# Shaping a minibinder against ThiS

A tyrosine near the tail of the target presents its large aromatic ring at the binding site, a mostly nonpolar stretch of β-sheet bordered by loops. The target is the thiamine biosynthesis protein ThiS from Muribaculaceae, and the binder is a helical protein of 82 residues.

Target sequence: MNITINGKTYDMPEASTLQDALEAANVKPQGIATALNNHVVTADMRPKTVLTDGDRVVVITAFYGG

Starting binder: SEEQARQLVAISVEFARTTTPQAQVEFREFAGELVHRLEDLLRENRGNRALAAAIRSALRTVRARRRELGPPTAADLRKVLQ

Folding the sequences together gives this model.
Amino acid sequence: MNITINGKTYDMPEASTLQDALEAANVKPQGIATALNNHVVTADMRPKTVLTDGDRVVVITAFYGG
Amino acid sequence: SEEQARQLVAISVEFARTTTPQAQVEFREFAGELVHRLEDLLRENRGNRALAAAIRSALRTVRARRRELGPPTAADLRKVLQ
Repeated sequence: MNITINGKTYDMPEASTLQDALEAANVKPQGIATALNNHVVTADMRPKTVLTDGDRVVVITAFYGG
Repeated sequence: SEEQARQLVAISVEFARTTTPQAQVEFREFAGELVHRLEDLLRENRGNRALAAAIRSALRTVRARRRELGPPTAADLRKVLQ
């Protein structure tokens, strides 16, 4: 199945989770927020969130100066 | 692209309106980056009246919620760094 992370396409096995996709894309799990199809997925929910074909993931990097 | 901009608008508003403790912790950490990105999108899309209006509305929502929740705490930083 094909999904996107910040506009880049990844081919993932069926039943992959959001956590699986981030690992495949070499996205470090620290200091990020993620959204799936415009819905925020908190860090604890990423391994429980199963992806489907055409899913769109947005990764937001932490702002530490705030 | 306009689709990517509308995506960020939707995400930002949903994030600001979150009610769960974990999502609020994450919002406090990322609100500054959301504002920065929304401001950039507004500058890039001033010619698109409807999109610019949506971006301004999202900015108001995120900024208001950021004031309500306050700055990141030490507990927030530990969760982000883990």

All structures and binding effects here, however plausible, are computed rather than measured.

At the start, binder helix 1 lies across target A33, A35, N38, V40 and V58, while helix 2 reaches target G31 to A33, T42, A43 and I60 to A62. Each variant makes one swap in the template, meaning the best design so far. Residues belong to the binder unless marked as the target's.

## 1. I11L

Is complex formation predicted to be favoured or disfavoured by I11L? Disfavoured. On helix 1, I11 rests against target A35, N38 and V58, whereas the leucine variant cannot be placed reliably. The two side chains are equal in size, so shape probably matters here. The template keeps I11.

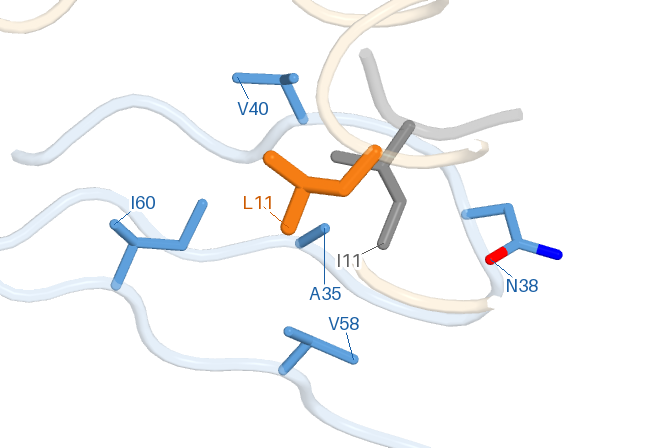
I11L near target A35, N38, V40, V58 and I60, with the old side chain gray, the new one orange and target residues blue. Only one of the repeated predictions is pictured each time, with dashes for its possible hydrogen bonds; some don't hold up in repeat predictions, and the text doesn't count them.

## 2. F15I

Is F15I expected to bind more strongly than the template? No, far more weakly. F15, on helix 1, covers target A33 and V40, and with isoleucine no dependable binding arrangement emerges. A smaller side chain may fail to span this nonpolar patch. F15 stays.

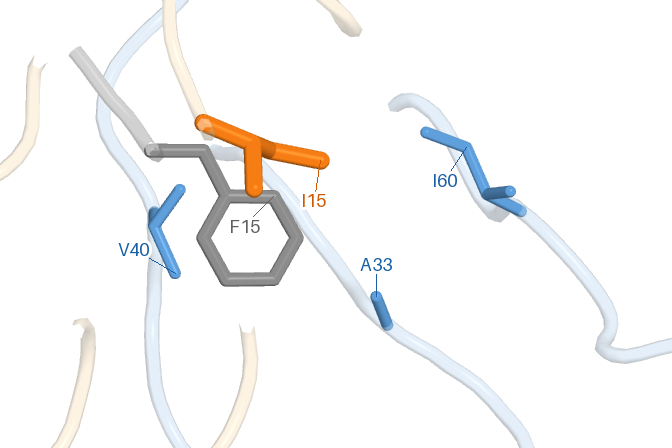
F15I beside target A33, V40 and I60.

## 3. E14H

Is E14H harmful or helpful to the modelled complex? Very helpful. E14, on helix 1, touches target V40 and hydrogen-bonds to its backbone. Histidine preserves both interactions and also lies against target H39, so added ring packing plausibly explains the gain. E14H enters the template.

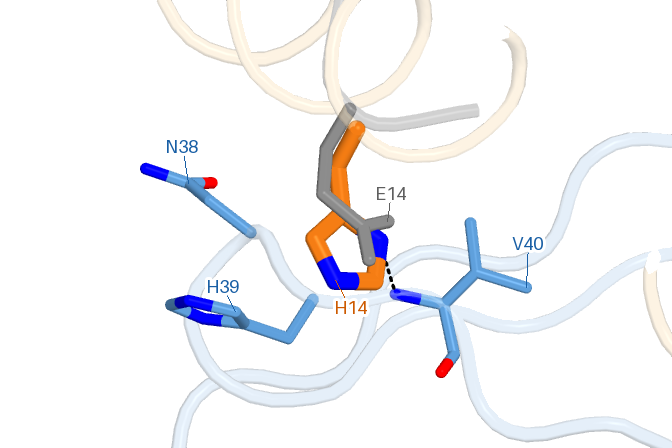
E14H beside target N38, H39 and V40.

## 4. E33S

Is E33S a predicted improvement over the template? No, it is on par. On helix 2, E33 leans on target A62 and F63 and hydrogen-bonds to the latter's backbone. Serine keeps only the bond, while H36 settles against target F63, perhaps compensating. The template is unchanged.

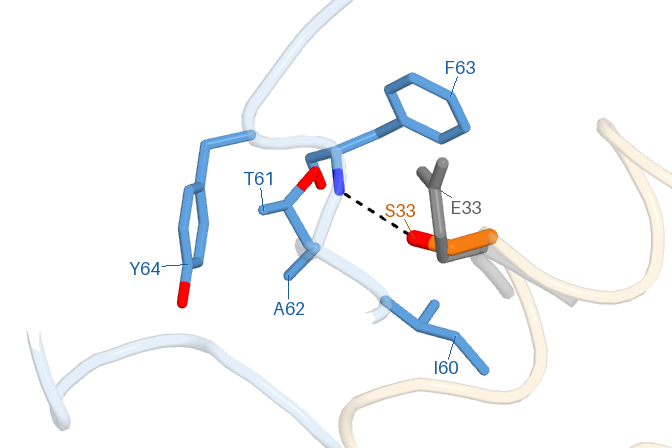
E33S alongside target I60 to Y64.

## 5. H36R

Does H36R favour or disfavour the computed complex? Neither; formation is essentially unaffected. Neither histidine nor arginine makes lasting contact with the target from this helix 2 position, which probably explains the indifference. H36 remains.

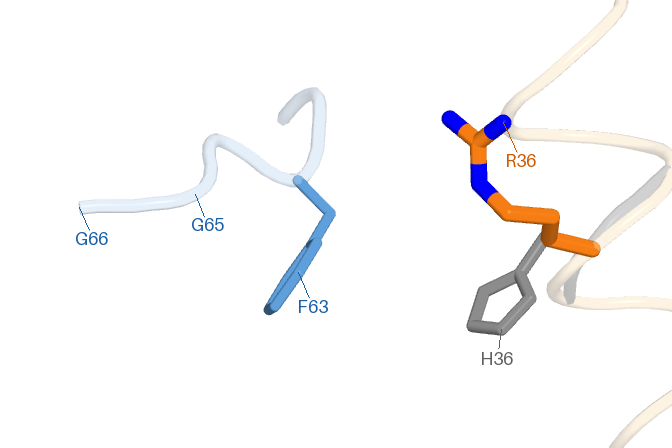
H36R with target F63, G65 and G66.

## 6. R37L

Is R37L predicted to be a stronger binder than the template? No, a much weaker one. In the template, R37 on helix 2 hydrogen-bonds to the backbone of target T61. Leucine's side chain cannot do so, which may be why the variant has no convincing placement on the target. R37 is retained.

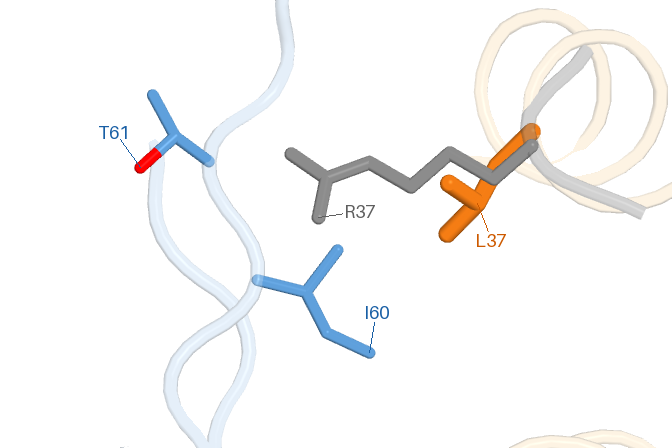
R37L, laid onto the earlier design's pose, near target I60 and T61.

## 7. F30T

Is F30T expected to harm or help the complex? To harm it. From helix 2, F30 spreads over target G31, I32, A33, T61 and A62. Threonine loses target G31 and T61, although E33 gains contact with target I60. It seems too small or polar for this patch, and F30 stays.

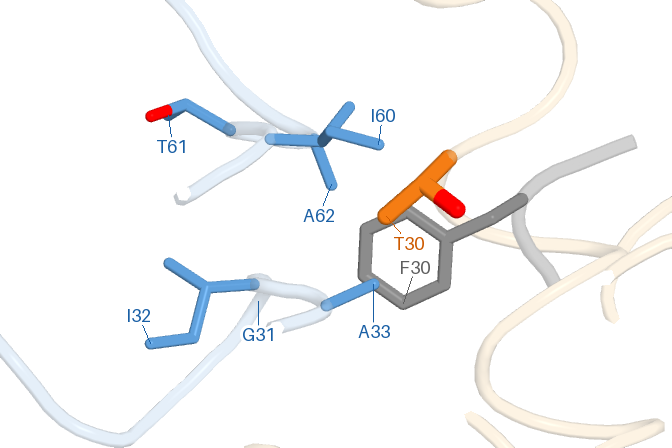
F30T among target G31 to A33 and I60 to A62.

## 8. E33T

Does E33T improve on the template's computed binding? Yes, it is an improvement. Threonine keeps glutamate's contact with target A62 but gives up both the packing and the hydrogen bond at target F63. These contacts do not explain the gain, though a compact, β-branched side chain may fit better. E33T is carried forward.

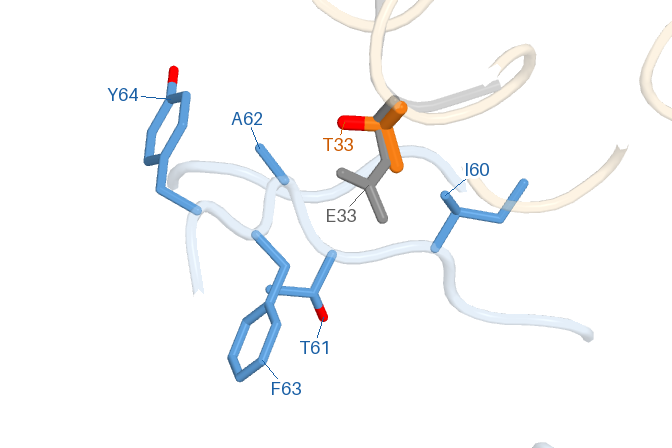
E33T alongside target I60 to Y64.

## 9. E29V

Is modelled complex formation favoured or disfavoured by E29V? Favoured. E29, on helix 2, only grazes target G31. Valine nestles against target Y64 and hydrogen-bonds to it through its own backbone, while V80 regains a backbone hydrogen bond with target G31. A nonpolar neighbour probably suits the tyrosine ring better than a charged one. E29V joins the template.

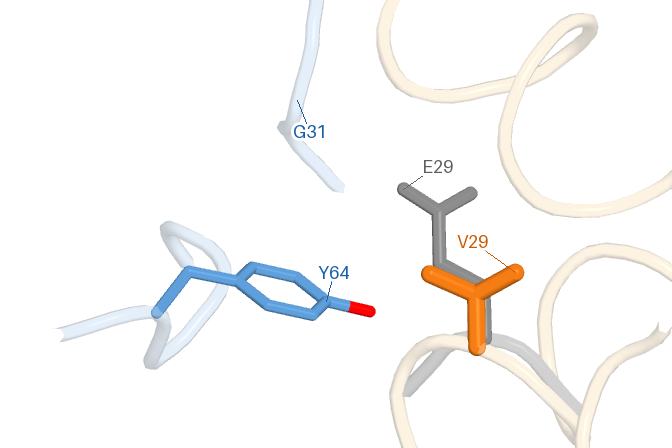
E29V with target G31 and Y64.

## 10. Q7H

Is Q7H a stronger binder than the template in the predictions? No, equivalent. Q7, on helix 1, now only brushes target N38, R56 and V58. Histidine adds packing and hydrogen bonds with target N38 and R56, but these may merely replace interactions with water. Q7 is kept.

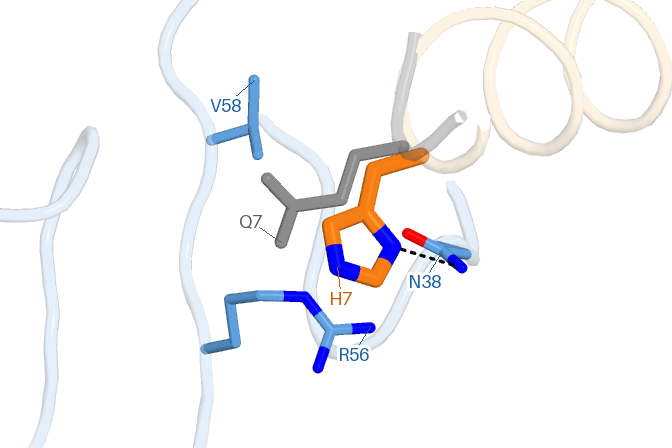
Q7H near target N38, R56 and V58.

## 11. I11Y

Is I11Y harmful or helpful to the predicted complex? Very harmful. Tyrosine keeps isoleucine's contacts with target A35 and V58 but loses target N38. It also reaches target A33, T34, V40 and I60, hydrogen-bonding to the backbone of the first two, and binder T33 meets target I60. Despite the wider contact, its bulk may disturb the seating of helix 1. I11 stays.

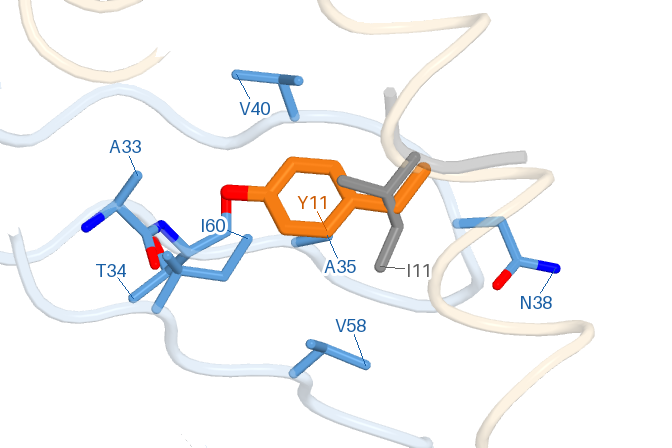
I11Y among target A33 to A35, N38, V40, V58 and I60.

## 12. L8V

Is L8V expected to improve on the template? No, the two are level. L8, on helix 1, skims target I60, and valine makes no persistent contact. There is apparently little to lose here. The template keeps L8.

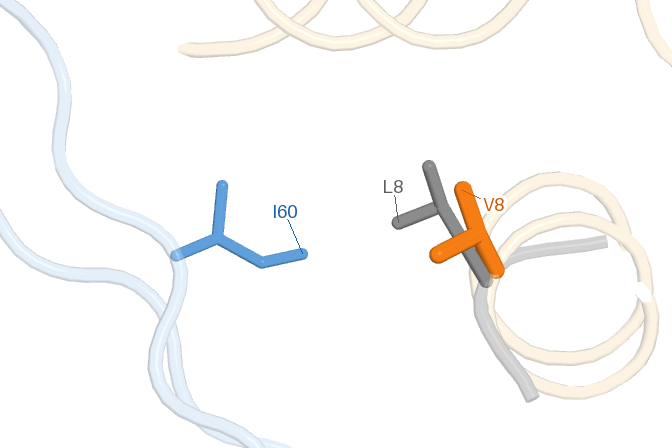
L8V near target I60.

## 13. T33V

Is T33V predicted to favour or disfavour complex formation? Neither. T33 lightly touches target I60 to F63, while valine sits against target A62 and H36 picks up target Y64. Threonine and valine have similar shapes, suggesting that the hydroxyl is dispensable. T33 remains.

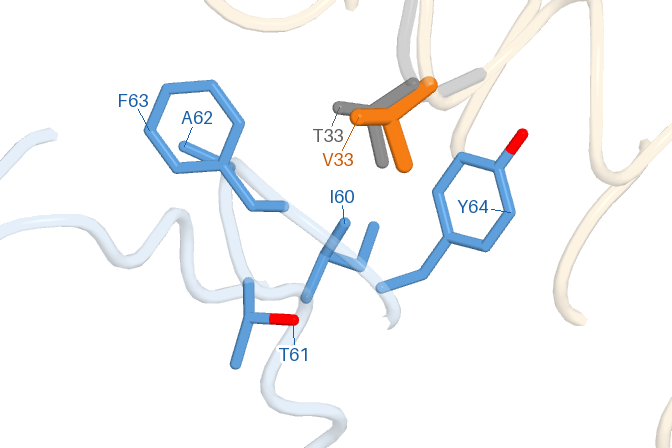
T33V alongside target I60 to Y64.

## 14. I11V

Does I11V give stronger modelled binding than the template? No, about the same. Valine holds isoleucine's contacts with target A35, N38 and V58, and Q7 gains packing against target V58. Both tolerated residues branch at the β-carbon, unlike leucine and tyrosine, which points to a preference for that shape. I11 is retained.

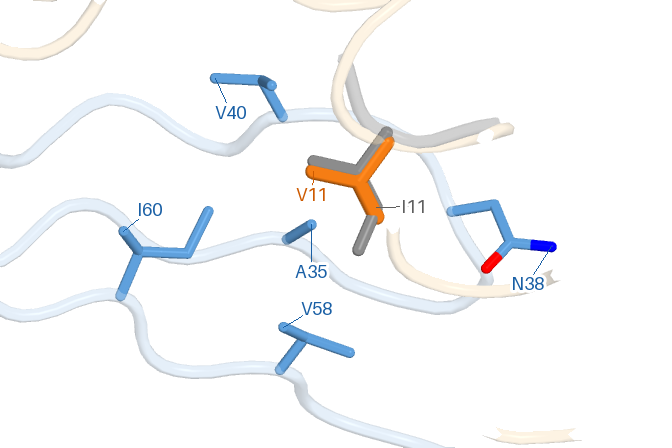
I11V near target A35, N38, V40, V58 and I60.

## 15. F30L

Does F30L harm or help the computed complex? Neither; it is roughly neutral. Leucine keeps target A33 and A62 but loses the ring's contacts with target G31, I32 and I60, the last now met by L34. Given threonine's result, nonpolar bulk seems to matter more than aromaticity. F30 stays.

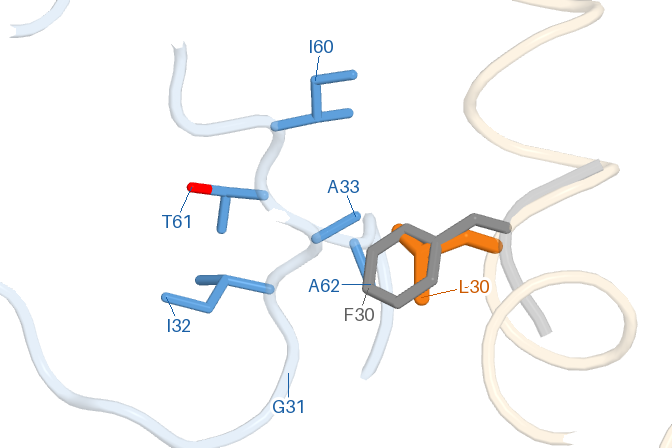
F30L among target G31 to A33 and I60 to A62.

## 16. L81E

Is L81E an improvement in predicted binding? No, it is on par. On helix 4, L81 makes glancing contact with target Q30, G31, A62 and Y64, and glutamate brushes only the first two. Meanwhile, H36 gains packing with target F63, and V80 with target G31. The position looks peripheral enough to accept a charge. The swap is not kept.

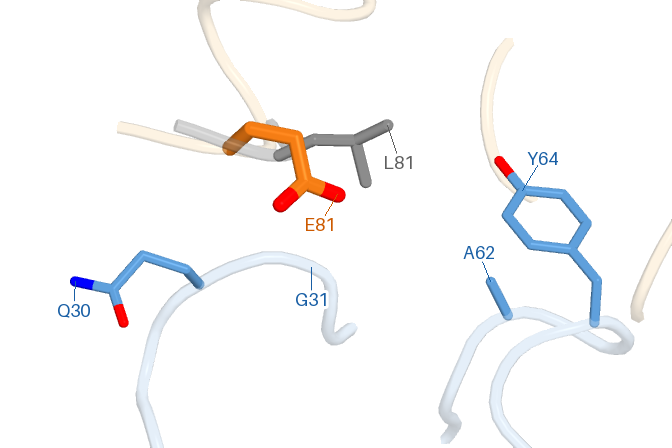
L81E with target Q30, G31, A62 and Y64.

## The best design

The top-ranked variant is E14H+E29V+E33T. It has a confidently modelled interface and is predicted to bind far better than the start.

Final binder: SEEQARQLVAISVHFARTTTPQAQVEFRVFAGTLVHRLEDLLRENRGNRALAAAIRSALRTVRARRRELGPPTAADLRKVLQ

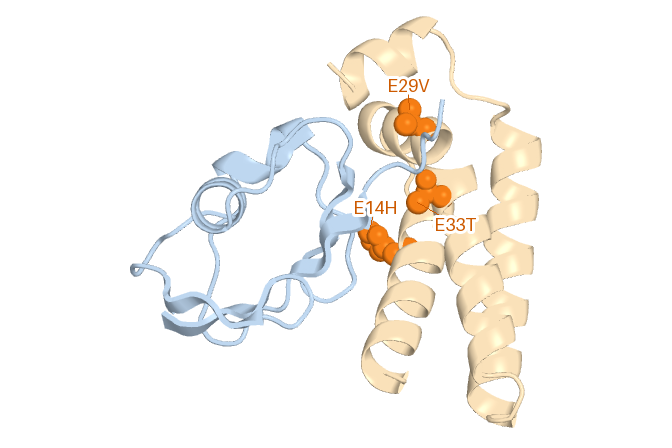
The final complex, with the target pale blue, the binder pale orange and side chains that differ from the start as orange spheres.

## What ThiS wants from a binder

On helix 1, the predictions favour isoleucine or valine at position 11, against target A35, N38 and V58. They prefer histidine to glutamate at 14, beside target H39 and V40, and phenylalanine to isoleucine at 15, over target A33 and V40.

On helix 2, they favour valine at 29 against target Y64, phenylalanine or leucine at 30 over target A33 and A62, and threonine or valine at 33. Arginine at 37 reaches the backbone of target T61. Positions 7, 8, 36 and 81 are indifferent to the swaps tried.

The choices to avoid are leucine and especially tyrosine at 11, isoleucine at 15, threonine at 30 and leucine at 37. Overall, predicted binding appears to reward side chains whose shape fits the surface, and extra contacts alone do not ensure a gain.